# Editing a minibinder against a ketosteroid isomerase homolog from Vibrionaceae

Target sequence: MLTLLNNQFFKLTASFFLLFSSYVSASQQIWPTFQDPVAQVRSASTAFQSTFNQKDADGLGVFYAKTATLKLDQSLPAHYRSNIVEAWRAGFEQGVEHLQLEIIEIKRTGFRKVVEAGNYVLTINTPNGPIEQTGTYTVGWRVHPFGVKPPKIIFDFVNAN

Starting binder: MEEEEEELKEKMFRQMEDLKPIMKKFPKDDDDDGGGGPPSPEEMDEDYRTVLEIFVKVYARQLEEQEEKEEKKEEE

Co-folded model of the target and the binder:
Amino acid sequence: MLTLLNNQFFKLTASFFLLFSSYVSASQQIWPTFQDPVAQVRSASTAFQSTFNQKDADGLGVFYAKTATLKLDQSLPAHYRSNIVEAWRAGFEQGVEHLQLEIIEIKRTGFRKVVEAGNYVLTINTPNGPIEQTGTYTVGWRVHPFGVKPPKIIFDFVNAN
Amino acid sequence: MEEEEEELKEKMFRQMEDLKPIMKKFPKDDDDDGGGGPPSPEEMDEDYRTVLEIFVKVYARQLEEQEEKEEKKEEE
């Protein structure tokens, strides 16, 4: 009796460990998954580019938090979503035509924080033909790991070359 | 080459100083929207170091791109 119980206890302990490992893996597929904040920001950045390239200033507002700050290199900071939308609207009226981003880094810096940085190319139509402005950008995103709210830009920092 | 590297380094540090006061709007890393006050000095230091590391990666990439452009010119 005791010898059989000792053998059964060892087998149960080993089997429990293996079953627990498999159960954790399978239950992650069934339960609501952690939505990767880096993937959320990559998707939002792609959508931002698409909205920008439609010259949809009001649509760009959706990406900014109400109290966000946009700092363009040669301008004073624009504070609040509404002022940022008007800054982009003025840019489109002045010939801003196309934005291309090269993401160099998207890094989760906290539970609700992601920083995105990289290079940009901005095409601007002028009376003498299109020109390209290049530079760097740094964006601070507020994120929600389970996707209950979309990511929102808190700061958008742009520096021309 | 050395002048371009020094110019980029100076630009990077200027950009970091310009960004620092704006980063104060980055909320505390708390559990929900209503739980955060201003970031502590320690949280600000961590955020600053992290963004600085990111700036170094972006800066290094710009130097690599400049070197690639110069190599293509020499091949032409």

All structures and outcomes here are computed predictions, and none has been measured experimentally.

## Asp18Val and Lys57Tyr

What happens when each binder helix trades a charge for a more hydrophobic side chain?

Prediction: The mutant is expected to be a weaker binder. Neither it nor the starting design can be placed reliably on the target, so contacts offer no explanation.

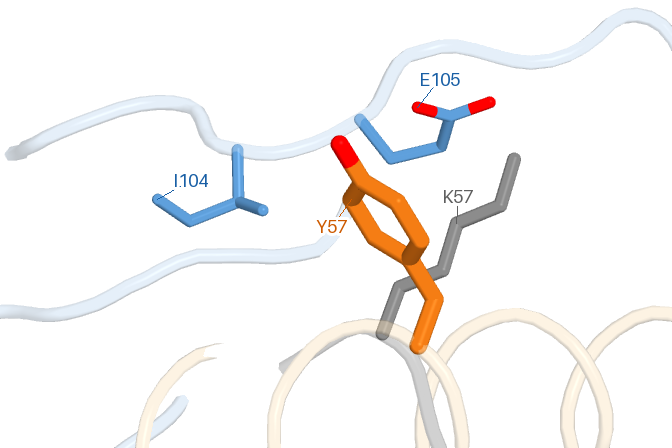
Lys57Tyr near target Ile104 and Glu105, with the old side chain gray, the new one orange and target residues blue. Each close-up shows one of several predicted models, with close polar atoms joined by dashes; the discussion ignores those that don't recur across predictions.

## Leu19Glu and Asp31Glu

How does the binder take glutamates in its first helix and its loop?

Prediction: The calculation disfavors them. Losing a hydrophobic leucine may matter, but the placement remains too uncertain to tell.

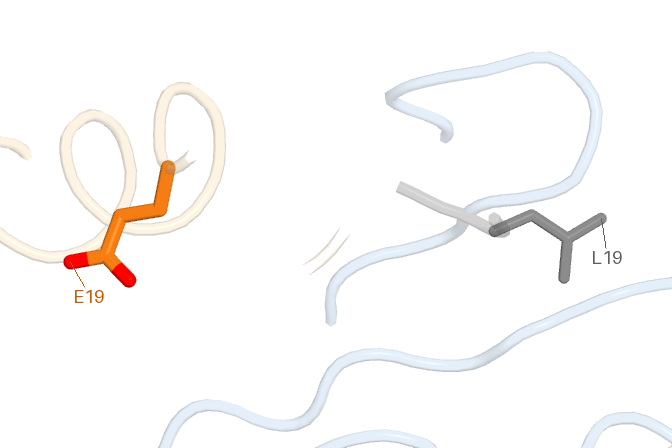
Leu19Glu, with no target residue close enough to draw.

## Lys11Ile and Asp29Ser

What about removing a positive charge from the first helix and a negative one from the loop?

Prediction: A predicted loss, again without a dependable model to explain it. The starting design remains the incumbent.

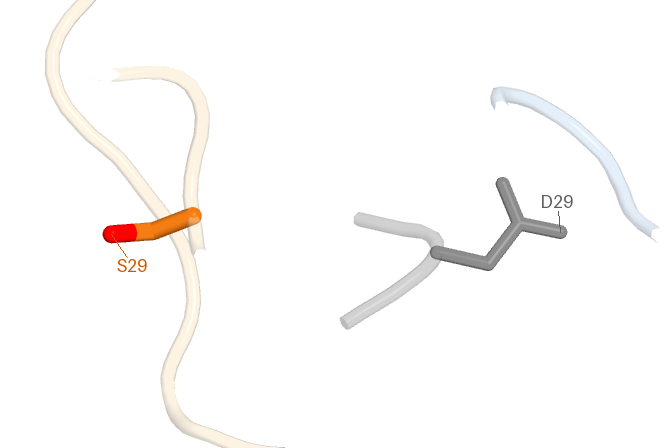
Asp29Ser, with no target residue within drawing range.

## Ile54Val

Does one carbon fewer in the second helix matter?

Prediction: The modelled interface improves, and this mutant becomes the incumbent. The binder now has a well-defined position, with Val54 against target Glu105, Val115 and Ala117. The shorter side chain plausibly lets the helix sit closer to the target's strands.

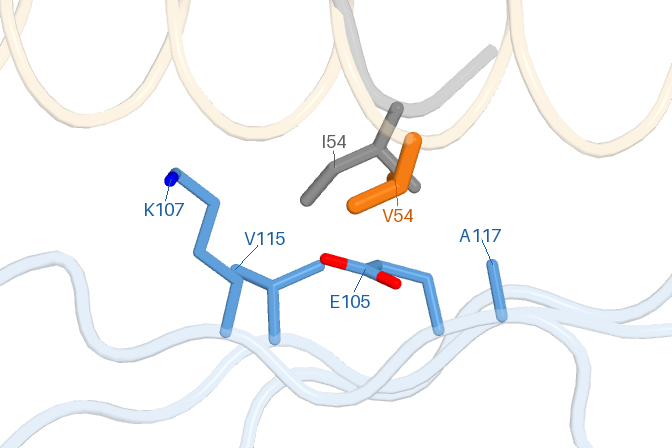
Ile54Val with target Glu105, Lys107, Val115 and Ala117.

## Leu19Ile and Phe26Met

Are hydrophobic side chains interchangeable on the first helix?

Prediction: This mutant is predicted to bind worse. In the incumbent, Leu19 rests on target Phe155 and Phe157, while Phe26 nestles among residues including Val115, Trp141 and Phe155. The mutant has no reliable placement, perhaps because altered branching or the missing ring spoils that fit.

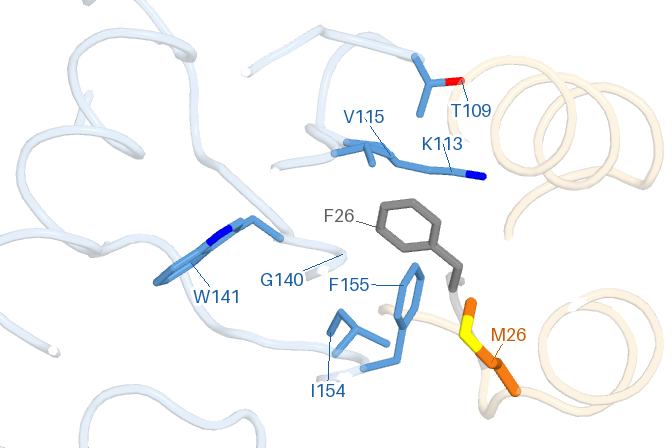
Phe26Met with target residues including Val115, Trp141, Ile154 and Phe155.

## Lys57Arg and Arg61Tyr

Can the second helix swap one positive side chain for another and replace a second with a ring?

Prediction: A predicted loss. Lys57 and Arg61 form salt bridges with target Glu105 and Glu102, respectively. Tyrosine cannot supply that charge, a possible cause, though the mutant's own contacts are uncertain.

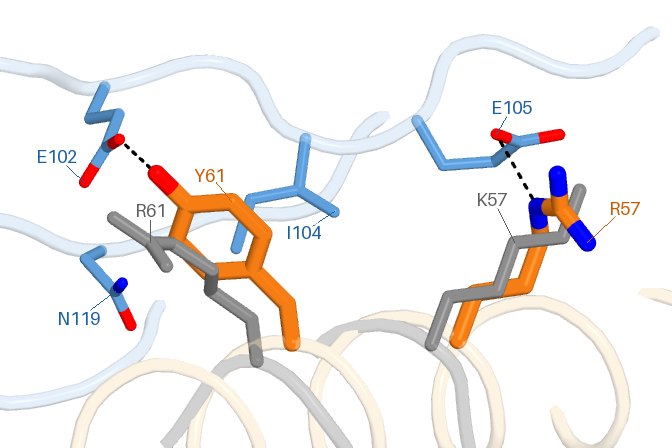
Lys57Arg and Arg61Tyr with target Glu102, Ile104, Glu105 and Asn119.

## Asp30Glu and Asp47Gln

What follows from lengthening a loop aspartate and neutralizing one in the second helix?

Prediction: The modelled interface deteriorates. In the incumbent, Asp30 pairs with target Arg142, while Asp47 pairs with Lys113 and hydrogen-bonds to Thr109. The mutant no longer docks convincingly, and either disturbed charge pair could be responsible.

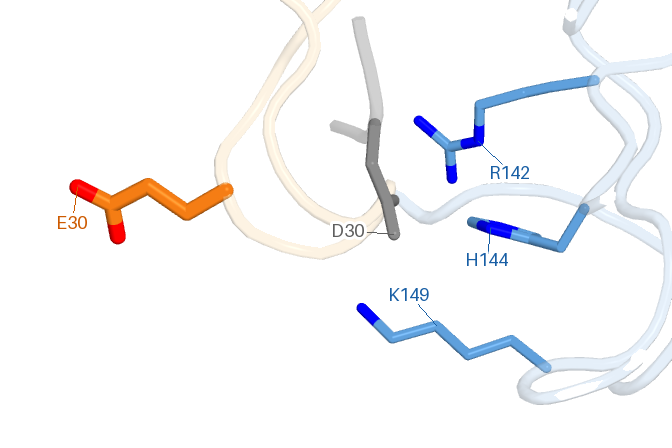
Asp30Glu with target Arg142, His144 and Lys149.

## Pro27Gly and Val54Tyr

How do a flexible glycine ending the first helix and a bulky ring in the second fare?

Prediction: The mutant is expected to be a much weaker binder. Pro27 only grazes the target, whereas Val54 lies against its strands. The mutant's position is unresolved, but crowding by tyrosine would fit the earlier preference for valine over isoleucine. Glycine may also loosen the helix.

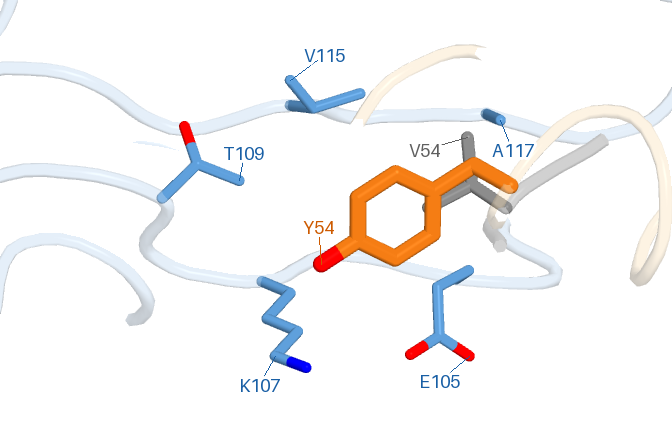
Val54Tyr with target Glu105, Lys107, Thr109, Val115 and Ala117.

## Glu43Asp

Does shortening an acid in the second helix make a difference?

Prediction: The calculation disfavors it, and the docking becomes uncertain. Glu43 merely brushes target Lys113, so contacts explain little. Aspartate's lower helix propensity might contribute.

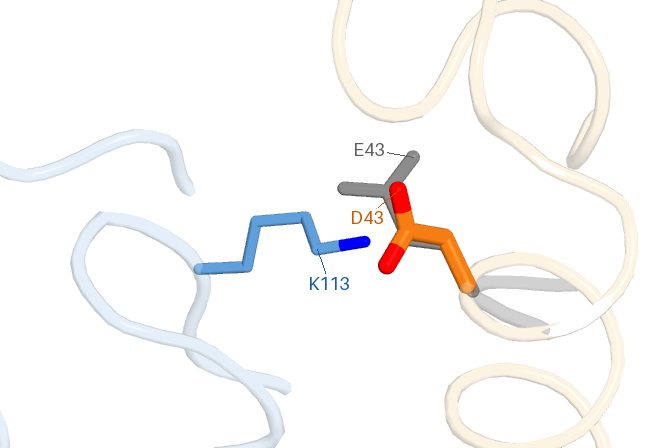
Glu43Asp beside target Lys113.

## Glu46Arg

What does a charge reversal in the second helix do?

Prediction: A predicted gain, which is carried forward. Arg46 keeps the backbone hydrogen bond that Glu46 makes to target Thr109 and adds one from its side chain to that residue's backbone. Arginine's reach and ability to donate hydrogen bonds probably help. Binder Pro27 and Asp29 also gain hydrogen bonds, to target Lys113 and Phe111.

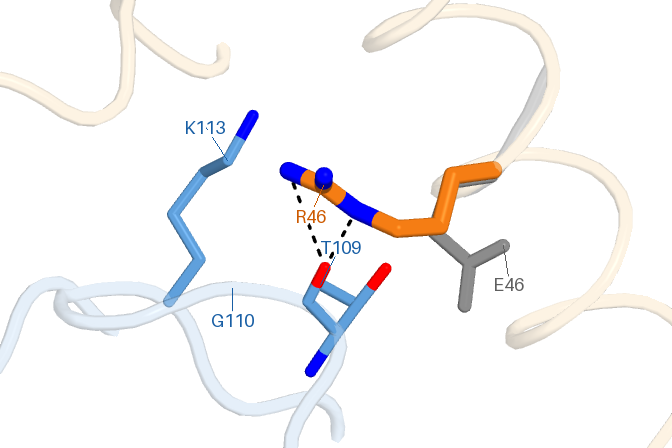
Glu46Arg with target Thr109, Gly110 and Lys113.

## Arg46Leu

Could leucine serve at the same position?

Prediction: It is predicted to bind far worse, with no trustworthy placement. Leucine's side chain, like the original glutamate's, cannot donate a hydrogen bond to target Thr109. Its lack of any polar group may suit this spot especially poorly.

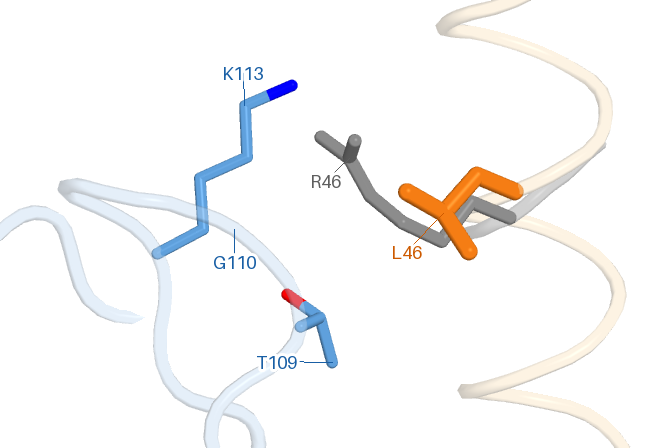
Arg46Leu with target Thr109, Gly110 and Lys113.

## Pro27Val and Val56Thr

What comes of placing a branched residue at the first helix's end and a hydroxyl in the second?

Prediction: The modelled interface improves greatly, giving a new incumbent. Val27 keeps the backbone hydrogen bond to target Lys113 but gives up proline's packing against Arg142 and Ile154. Position 56 has no lasting target contact before or after.

Elsewhere, binder Ile22 shifts from target Phe157 to Pro77, and binder Lys25 gains a hydrogen bond to Thr67's backbone. The helix may be reseating, but neither edit can be credited alone.

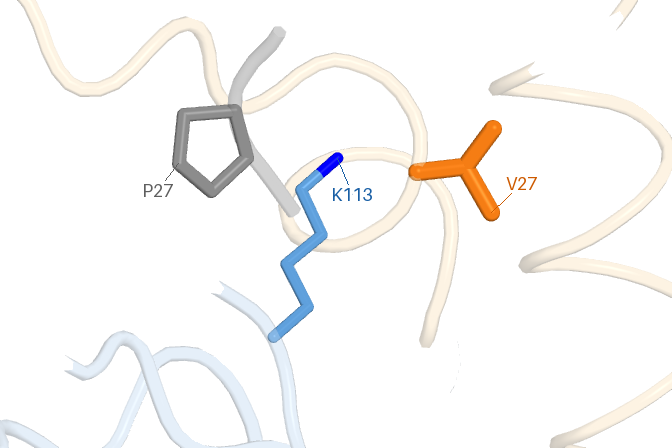
Pro27Val beside target Lys113.

## Asp29Trp and Asp47Tyr

Can aromatic rings replace aspartates in the loop and second helix?

Prediction: A large predicted loss. Trp29 lies against target Arg142 and Ile154 but forfeits a salt bridge to Arg142 and a backbone hydrogen bond to Lys113. Tyr47 touches target Thr109 and Lys113 without aspartate's hydrogen bond and salt bridge. The added packing apparently fails to compensate.

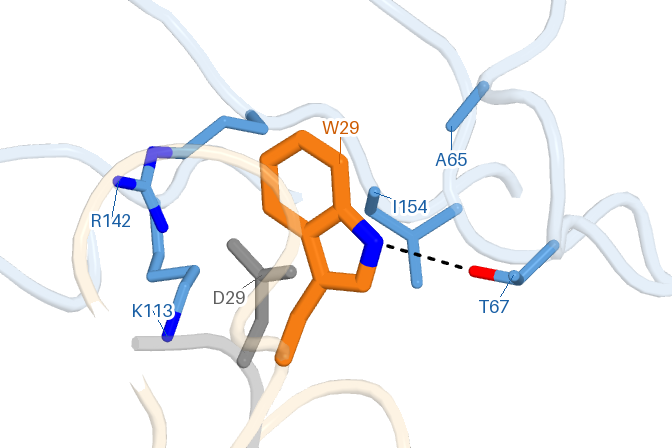
Asp29Trp with target residues including Lys113, Arg142 and Ile154.

## Val27Ala and Pro39Tyr

What if position 27 shrinks while a loop proline becomes tyrosine?

Prediction: The calculation strongly disfavors the pair. Binder positions 27 and 29 both lose their backbone hydrogen bonds to target Lys113, while Tyr39, like proline, only skims it. Either edit might unsettle the backbone here.

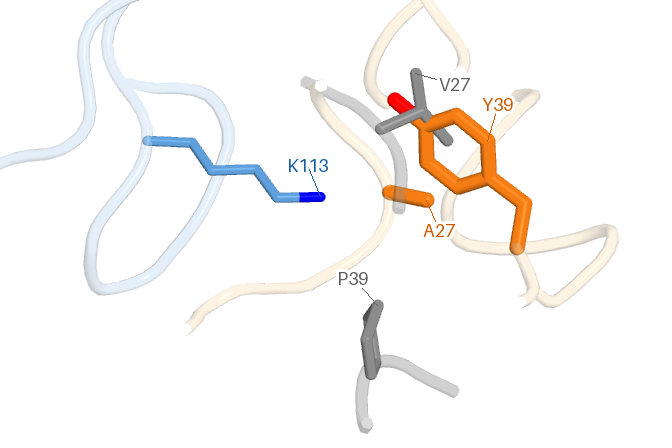
Val27Ala and Pro39Tyr near target Lys113.

## Asp29Met and Asp31Gly

How does the loop fare with methionine and glycine in place of two acids?

Prediction: The mutant is expected to be a stronger binder and becomes the incumbent. Salt bridges from position 29 to target Arg142 and from 31 to Arg112 disappear, and Gly31 makes no steady contact. However, Met29 retains the backbone hydrogen bond to Lys113 and nestles against Lys113, Arg142 and Ile154. Flexible methionine may fit where tryptophan is awkward, though both were tested alongside other edits.

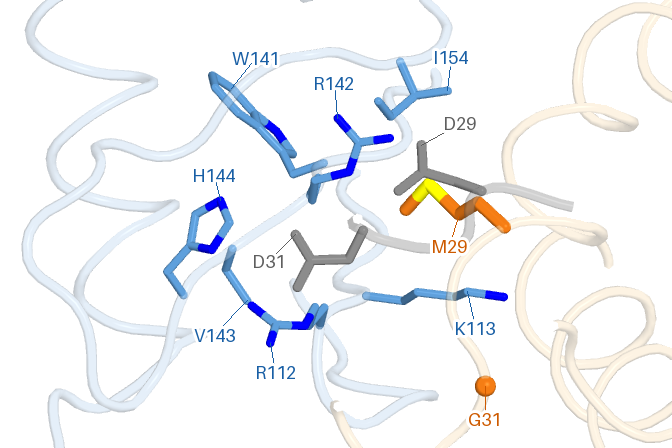
Asp29Met and Asp31Gly with target residues including Arg112, Lys113, Arg142 and Ile154.

## Gln62Glu

Does an extra negative charge late in the second helix matter?

Prediction: Expected binding is about the same, so the incumbent stays. Gln62 has only glancing contact with target Asn119, Thr136 and Asn161, and Glu62 has nothing persistent. Binder Lys57 loses its salt bridge to target Glu105 without an evident net cost.

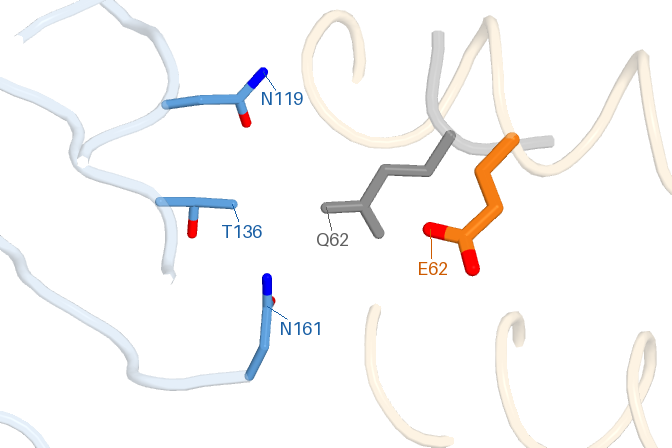
Gln62Glu with target Asn119, Thr136 and Asn161.

## Gly34Glu

What does giving a loop glycine an acidic side chain do?

Prediction: The calculation is essentially indifferent, and the edit is not kept. Both residues hydrogen-bond to target Arg112 through their backbone, which may explain the tolerance. New loop contacts with target Phe111 and Arg112 bring no clear benefit.

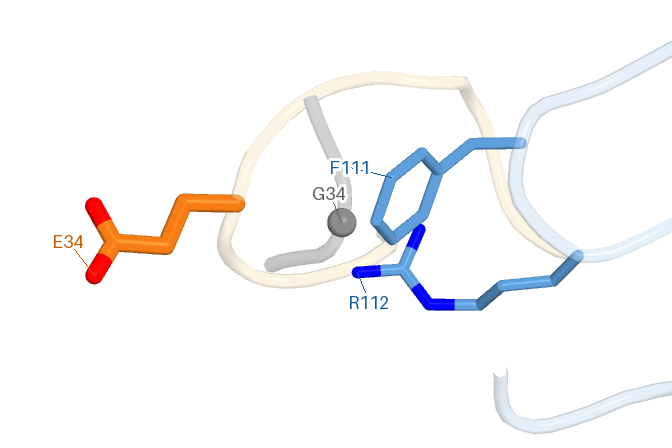
Gly34Glu with target Phe111 and Arg112.

## Asp18Glu

Does a longer acid change things on the first helix?

Prediction: Predicted binding holds level, and the incumbent stands. Both side chains rest against target Phe157, so the extra carbon seems to add little.

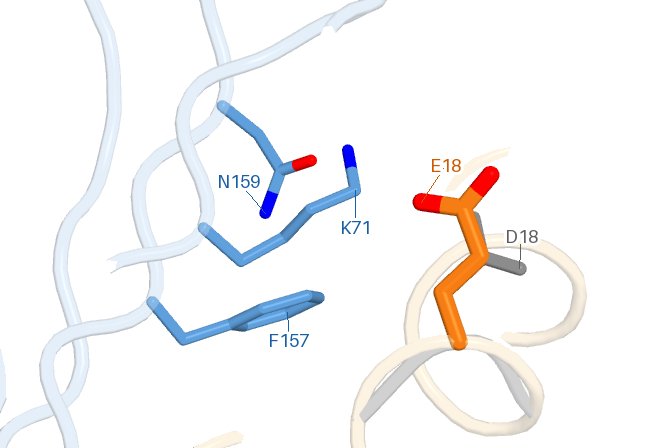
Asp18Glu with target Lys71, Phe157 and Asn159.

## The best design and what the predictions favor

The best design carries Pro27Val, Asp29Met, Asp31Gly, Glu46Arg, Ile54Val and Val56Thr. It has a confidently modelled interface and is predicted to bind far better than the start.

Final binder: MEEEEEELKEKMFRQMEDLKPIMKKFVKMDGDDGGGGPPSPEEMDRDYRTVLEVFTKVYARQLEEQEEKEEKKEEE

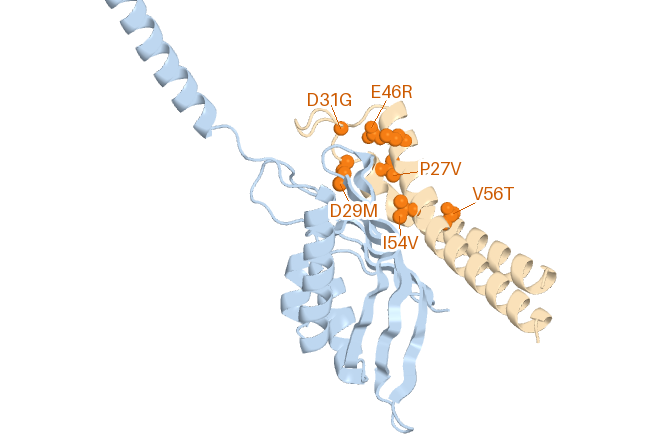
The final complex, with the target pale blue, the binder pale orange and side chains that differ from the start as orange spheres.

The predictions favor two helices laying hydrophobic side chains across the target's strands. Binder Leu19, Ile22, Met23 and Phe26 gather around target Phe155, with Phe26's ring also reaching Val115 and Trp141. Val51, Val54 and Val58 cover the area around target Val115 and Ala117, and position 54 does best with a small branched side chain.

Polar contacts border this core. The favored arrangement has a long hydrogen-bond donor at binder position 46 for target Thr109, and aspartates at 47 and 30 for Lys113 and Arg142. Val27 and Met29, each introduced with a partner edit, hold target Lys113 through their backbones.

The calculations argue against leucine at 46 and aspartate at 43. Paired edits also suggest avoiding large rings at 29, 47 or 54, very small residues at 27, and replacement of Leu19, Phe26 or Arg61.